Fitting a minibinder to the ribosomal silencing factor RsfS

A surface that mixes hydrophobic side chains with charged groups and exposed backbone poses a chemical problem: a partner must cover the nonpolar parts without stranding polar atoms away from water. The ribosomal silencing factor RsfS from a Bacillota bacterium presented such a site, built from strands, neighbouring loops and a short helical segment.

The target sequence was: MENSAQRGAKVAARAADWRKAEDVLILKMPEIMADTEYFVICSAPTDVQVRAIVNSITGAMADEGFEILRHEGRGTTNWVLLDYGNVVVHVFLEEDRRYYDLERLWADAERIAWA

The starting binder, 80 residues long, was: MSEERRRELLLKVIDELERRVKENDPPERFLRRVENLRKIRDSPQSEQIYWLLVKIIKSFEREFKVDVSDLLEKLEEYYR

Here is the predicted structure of the unmutated complex.
């Protein structure tokens, strides 16, 4: 059975993909630590696209009843963090995704199919 | 607290965490996670790094069964 966190991660991933986010990825954290069970990671090549993706995700998550707890990165597009508790969404400008390289740092995390 | 003071706080905690991690013969990936946090030095995005640092500290505590309460208490200053 898919729990609420996994459903939320898929909602975010599909909303990102709808707005043509690059390399949309769901990582299941290797252990439950500090509430977060899933990262959703994606990127885009331009500021405008990052903002559009963020707006698509926040809209879709709200429509599905997920409460946003934190929205970090306002006023920039380099790295936007959307904290929904058990799900944290990272929307990066393409170069910053490669720079921070979160998926390599959590290479042991399970990748979850979402399509 | 100013953005610069926040970055200084985070860097001090990262320094101490790195020291403790190295003492525990860590998996290479774990050490790289800690070292990656130093990118805060050139980043305006201190809240994202704060969030990752808390997660990594708690993962270190669980993996190596060590007390990190002093590091977490230090980090409470971030939001004062």
């Amino acid at each position: 059975m898919e729990n609420s966190a996994q459903r939320g991660a898929k909602v975010a991933a599909r909303a990102a993909d709808w707005r043509k986010a690059e390399d949309v990825l769901i990582l299941k954290m290797p252990e439950i630590m500090a509430d977060t069970e899933y990262f959703v990671i994606c990127s885009a090549p331009t500021d405008v696209q990052v903002r559009a993706i963020v707006n698509s995700i926040t809209g879709a998550m709200a429509d599905e009843g997920f409460e946003i707890l934190r929205h970090e990165g306002r006023g920039t597009t380099n790295w936007v963090l959307l904290d929904y508790g058990n799900v944290v969404v990272h929307v990066f400008l393409e170069e910053d995704r490669r720079y921070y390289d979160l998926e390599r740092l959590w290479a042991d995390a399970e990748r979850i199919a979402w399509a | 607290m100013s953005e610069e003071r926040r970055r200084e706080l985070l860097l001090k905690v990262i320094d101490e965490l790195e020291r403790r991690v190295k003492e525990n013969d860590p998996p290479e990936r774990f050490l790289r996670r800690v070292e990656n946090l130093r990118k805060i030095r050139d980043s305006p995005q201190s809240e994202q790094i704060y969030w990752l640092l808390v997660k990594i500290i708690k993962s270190f505590e669980r993996e190596f069964k060590v007390d990190v309460s002093d590091l977490l208490e230090k980090l409470e200053e971030y939001y004062r």

Every structure and outcome described here came from a model's prediction, and none from an experiment. At the start, binder helix 2 lay along the target segment from Y99 to D108, while helix 3 covered target strand residues F39, E72, W79, L81 and V88. Each design altered the running best, initially the starting binder, and was compared with it. All changes were in the binder.

With N to T at position 36 and Q to V at position 48, the predicted strength of binding shrank. In helix 2, T36 still rested against target L105 but lost the hydrogen bond to the backbone of target Y100. In helix 3, V48 stayed on target W79 and L81 but gave up target E72 and the bond to the W79 backbone, while binder I49 lost its packing on W79. Either change could have been responsible.

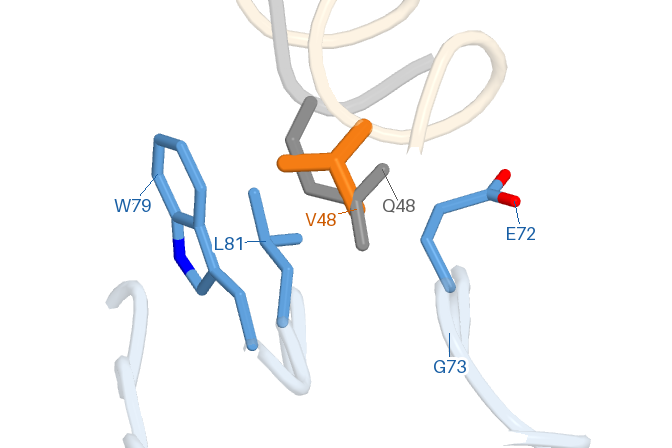
Q to V at position 48 beside target E72, W79 and L81, with the old side chain gray, the new one orange and target residues blue. These views use one predicted model apiece and draw its polar contacts as dashes; the text follows the consensus of the predictions, so the two can differ.

For R to K at position 32 and S to K at position 59, the prediction was a loss of affinity. Binder K32 avoided the arginine's close approach to the similarly charged target R104, and K59 in helix 3 formed a salt bridge with target E31. Both looked favorable, so the contacts did not explain the result.

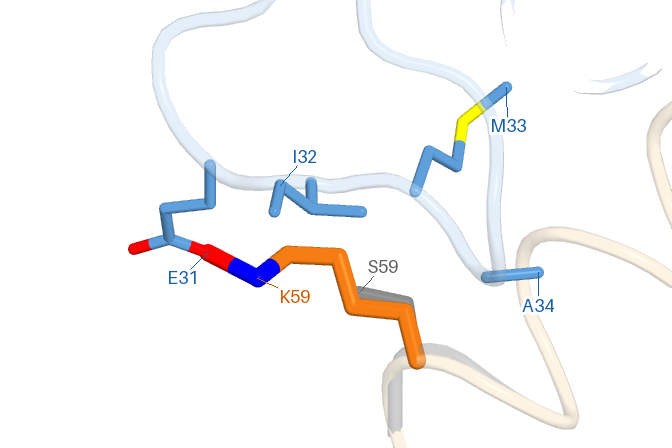
S to K at position 59 near target E31 and M33, with the old binder laid onto the new pose.

The computed binding outcome for N to D at position 36 and E to L at position 47 was a loss. Binder L47 kept contact with target E72 without the glutamate's repelling charge. D36, however, made no lasting contact, and binder K39 let go of target Y99. Aspartate cannot donate a hydrogen bond as asparagine does, which may have outweighed the charge relief.

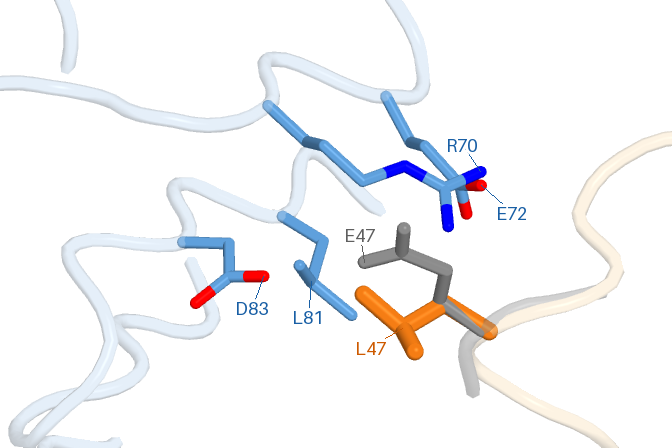
E to L at position 47 beside target R70, E72, L81 and D83.

The design with K to L at position 39 and R to I at position 62 was predicted to bind about as well as the running best, and was not kept. In helix 2, L39 touched target Y100 but no longer Y99, and binder N36 lost its backbone bond. Position 62 had no steady partner before or after. The contacts left unexplained why these losses were tolerated.

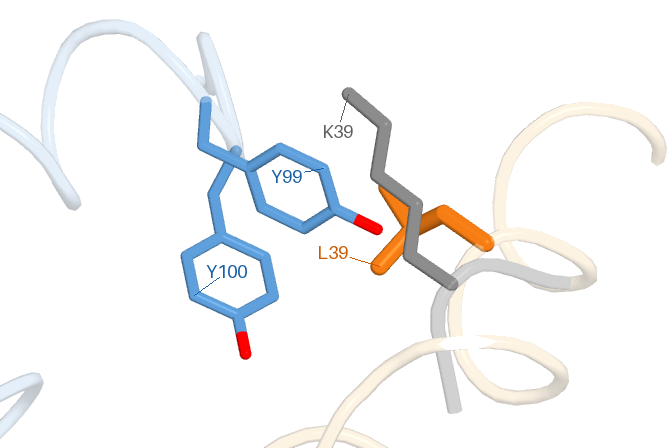
K to L at position 39 beside target Y99 and Y100.

When the binder took on R to A at position 33 and K to E at position 39, its modelled engagement was impaired. Binder R33 had paired with target D108, bonded to the backbone of L105 and leaned on L105 and W106, work for which alanine was too short. Binder E39 only grazed target Y99 and Y100, and binder R29 and N36 lost polar links too, suggesting a general loosening of helix 2.

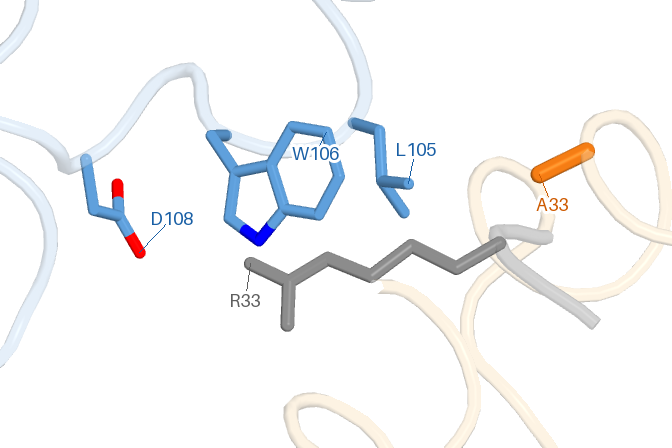
R to A at position 33 beside target L105, W106 and D108.

With F to W at position 30 and W to F at position 51, predicted binding grew stronger, and this design became the running best. In helix 3, F51 kept target L81 and V88 and exchanged target F39 for R70 and D83. The smaller ring may have sat better on the strands, although W30, which had no steady target contact, could have helped indirectly.

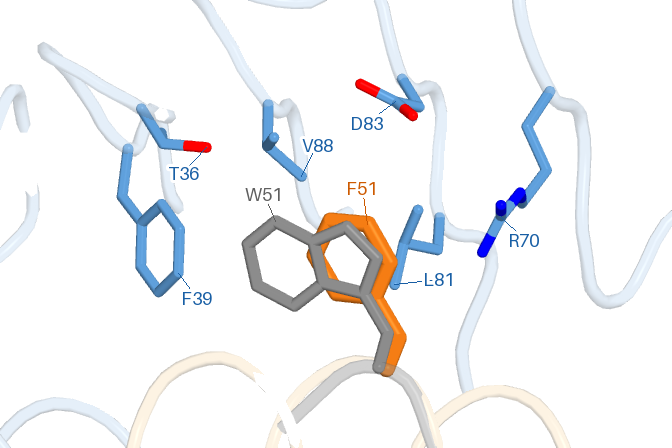
W to F at position 51 among target F39, R70, L81, D83 and V88.

E to R at position 47 with K to S at position 55 brought a predicted loss of affinity. Binder R47 gained a salt bridge to target E72, while S55 touched target W106 but lacked the lysine's hydrogen bond to target T36. Surface ion pairs often yield little in water, and this one may not have repaid the loss.

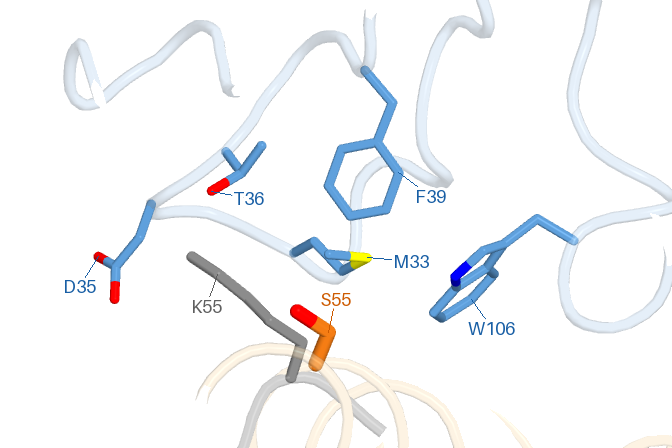
K to S at position 55 near target D35, T36 and W106.

Against the running best, L to F at position 52 and R to G at position 62 gave a large loss in computed binding. Binder F52 kept target F39 and W79 but traded W106 for H90 and L102, and G62 lost contact with target I32. Binder N36 also lost its bond to target Y100. The ring may have wedged the surfaces apart, or glycine may have destabilized helix 3.

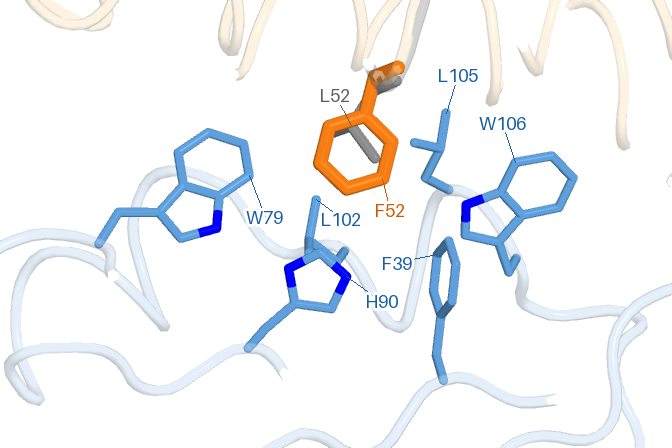
L to F at position 52 among target F39, W79, H90, L102 and W106.

The design with R to K at position 29, L to I at position 31 and Y to H at position 50 was expected to bind more avidly, and became the running best. Binder K29 preserved the salt bridge to target D108, while I31 and H50 had no steady target partners. In helix 4, binder Y79 gained a hydrogen bond to target R70, so the benefit may have come from a small resettling of the helices.

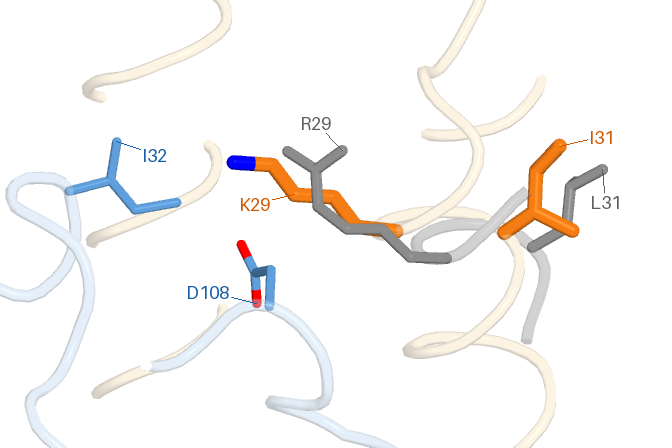
R to K at position 29 and L to I at position 31, shown with target I32 and D108.

Once the binder carried K to V at position 29, Q to F at position 48 and Y to I at position 79, its predicted engagement was severely impaired. The changes removed, respectively, the salt bridge to target D108, the bond to the backbone of target W79 and the bond to target R70. Binder F48 also reached target G73, but the added hydrophobic bulk apparently could not compensate.

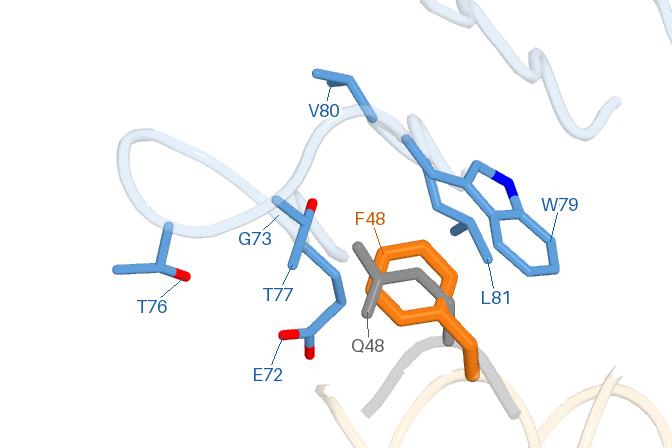
Q to F at position 48 beside target E72, G73, W79 and L81.

With Q to D at position 48 and F to N at position 51, predicted binding strength fell sharply. The binder could not be placed reliably, so its new contacts were unknown. Both old side chains had covered target L81, and short polar replacements probably suited that patch poorly, especially an acid near target E72.

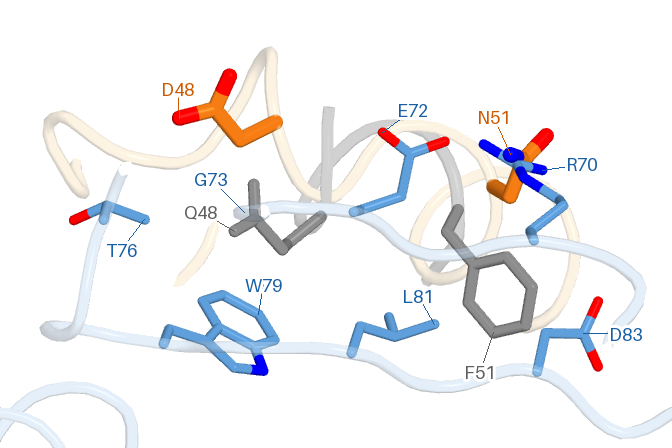
Q to D at position 48 and F to N at position 51, laid onto the earlier design's pose near target R70, E72, W79 and L81.

For R to H at position 33, E to R at position 35 and Q to D at position 48, the prediction was a large loss of affinity. Again no trustworthy arrangement emerged. Binder R33 and E35 had formed salt bridges with target D108 and R104. Histidine would probably have weakened the first and arginine turned the second into repulsion, adding to any cost of D48.

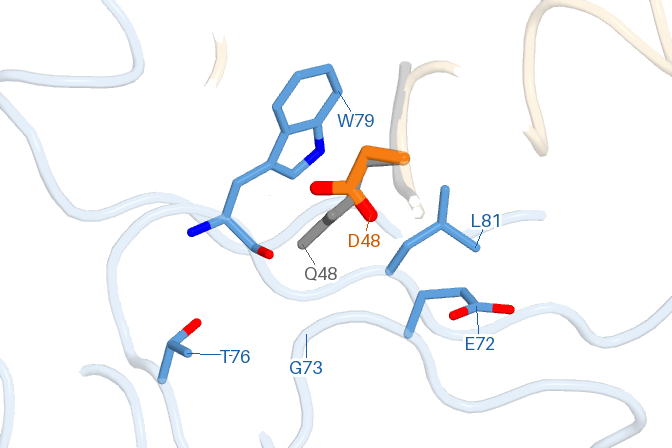
Q to D at position 48 with target E72, W79 and L81.

The modelled binding outcome for S to T at position 43 and E to Q at position 47 was a loss. In the loop between helices 2 and 3, T43 kept the hydrogen bond and packing with target Y100, and binder Q47 still lay against target E72. These contacts offered no explanation.

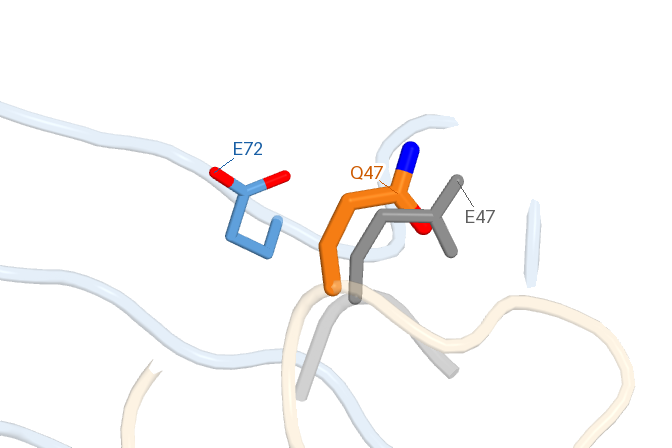
E to Q at position 47 beside target E72.

The design with E to Q at position 35, N to Y at position 36 and R to K at position 62 was expected to bind less avidly than the running best. Neutral Q35 lost the salt bridge to target R104, and K62 remained marginal. Binder Y36 bonded to the backbone of target Y100 but no longer to D101, while binder R33 lost its bond to target L105. Compact asparagine may have matched this backbone better.

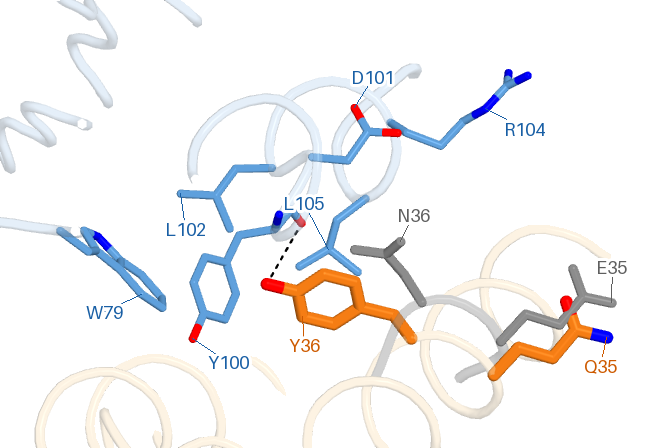
N to Y at position 36 and E to Q at position 35 near target Y100, D101, R104 and L105.

When the binder took on Q to I at position 48 and S to G at position 59, its predicted engagement was enhanced, making this the running best. The changes gave up hydrogen bonds to the backbones of target W79 and I32. Yet binder I48 still covered target E72, W79 and L81, binder I40 reached W79, and binder D42 bonded to target Y99. Isoleucine may have filled the space better than smaller valine or bulkier phenylalanine, though none was tested alone.

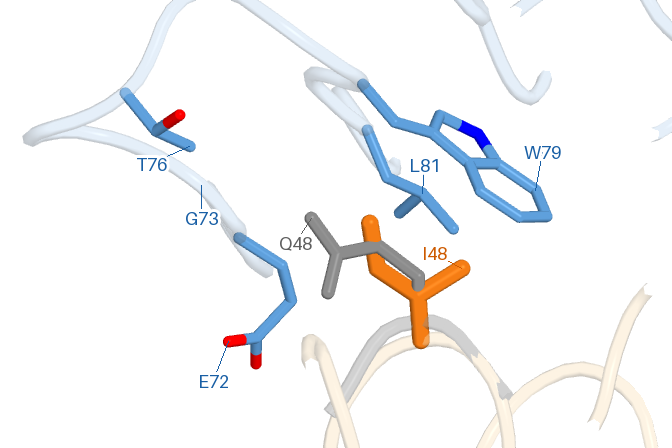
Q to I at position 48 beside target E72, W79 and L81.

With L to A at position 37 and S to L at position 43, computed binding strength shrank greatly. Binder L43 kept target Y100 but lost W79, binder N36 lost its backbone bonds, and binder K39 left target Y99 and came near the positive R104. Position 37 only brushed target L105 in either form. Leucine may have crowded the loop, or alanine may have weakened the binder's own packing.

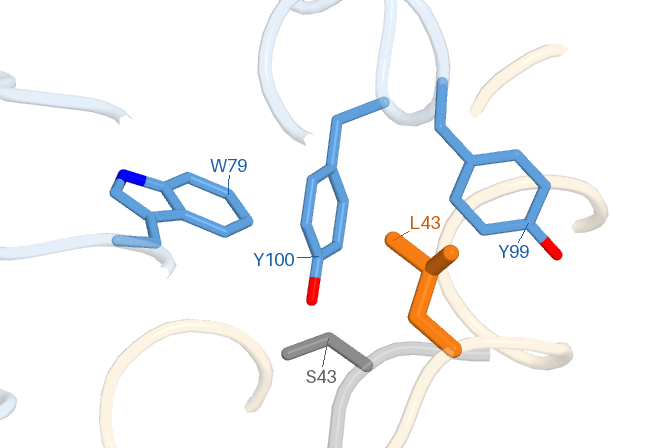
S to L at position 43 beside target W79, Y99 and Y100.

The best design overall was the one that introduced I48 and G59, and it was predicted to bind far better than the start. It also carried forward K29, W30, I31, H50 and F51.

Its sequence was: MSEERRRELLLKVIDELERRVKENDPPEKWIRRVENLRKIRDSPQSEIIHFLLVKIIKGFEREFKVDVSDLLEKLEEYYR

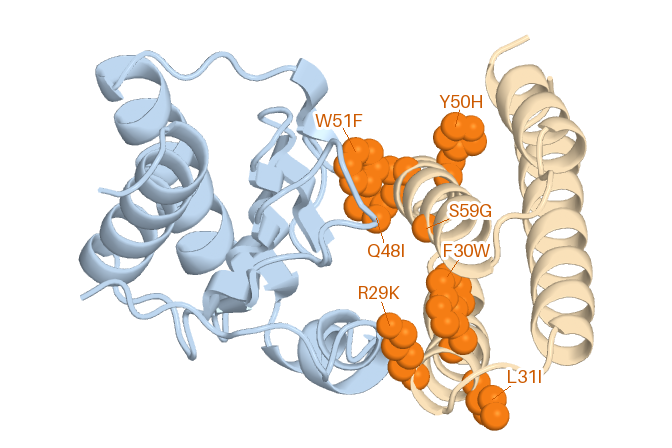
The whole final complex, with the target pale blue, the binder pale orange and side chains that differ from the start as orange spheres.

The predictions favored a moderately sized hydrophobic face on helix 3: isoleucine at position 48 over target W79 and L81, phenylalanine at 51 over target L81 and V88, and leucine at 52 against target F39, W79 and L102. Binder I40 and I56 extended this cover toward target Y100, L105 and W106. Around it, they favored polar groups of suitable reach: binder R33 for target D108 and the L105 backbone, binder N36 for the backbone of target Y100 and D101, binder K55 for target T36, and binder Y79 for target R70, with a small serine at position 43.

The predictions disfavored designs with an acid at binder position 36 or 48, an aromatic ring at 48 or 52, a larger residue at 43, or a short polar one at 51, and an added salt bridge did not assure a gain. Because changes always came in groups, each preference remained an inference about that position.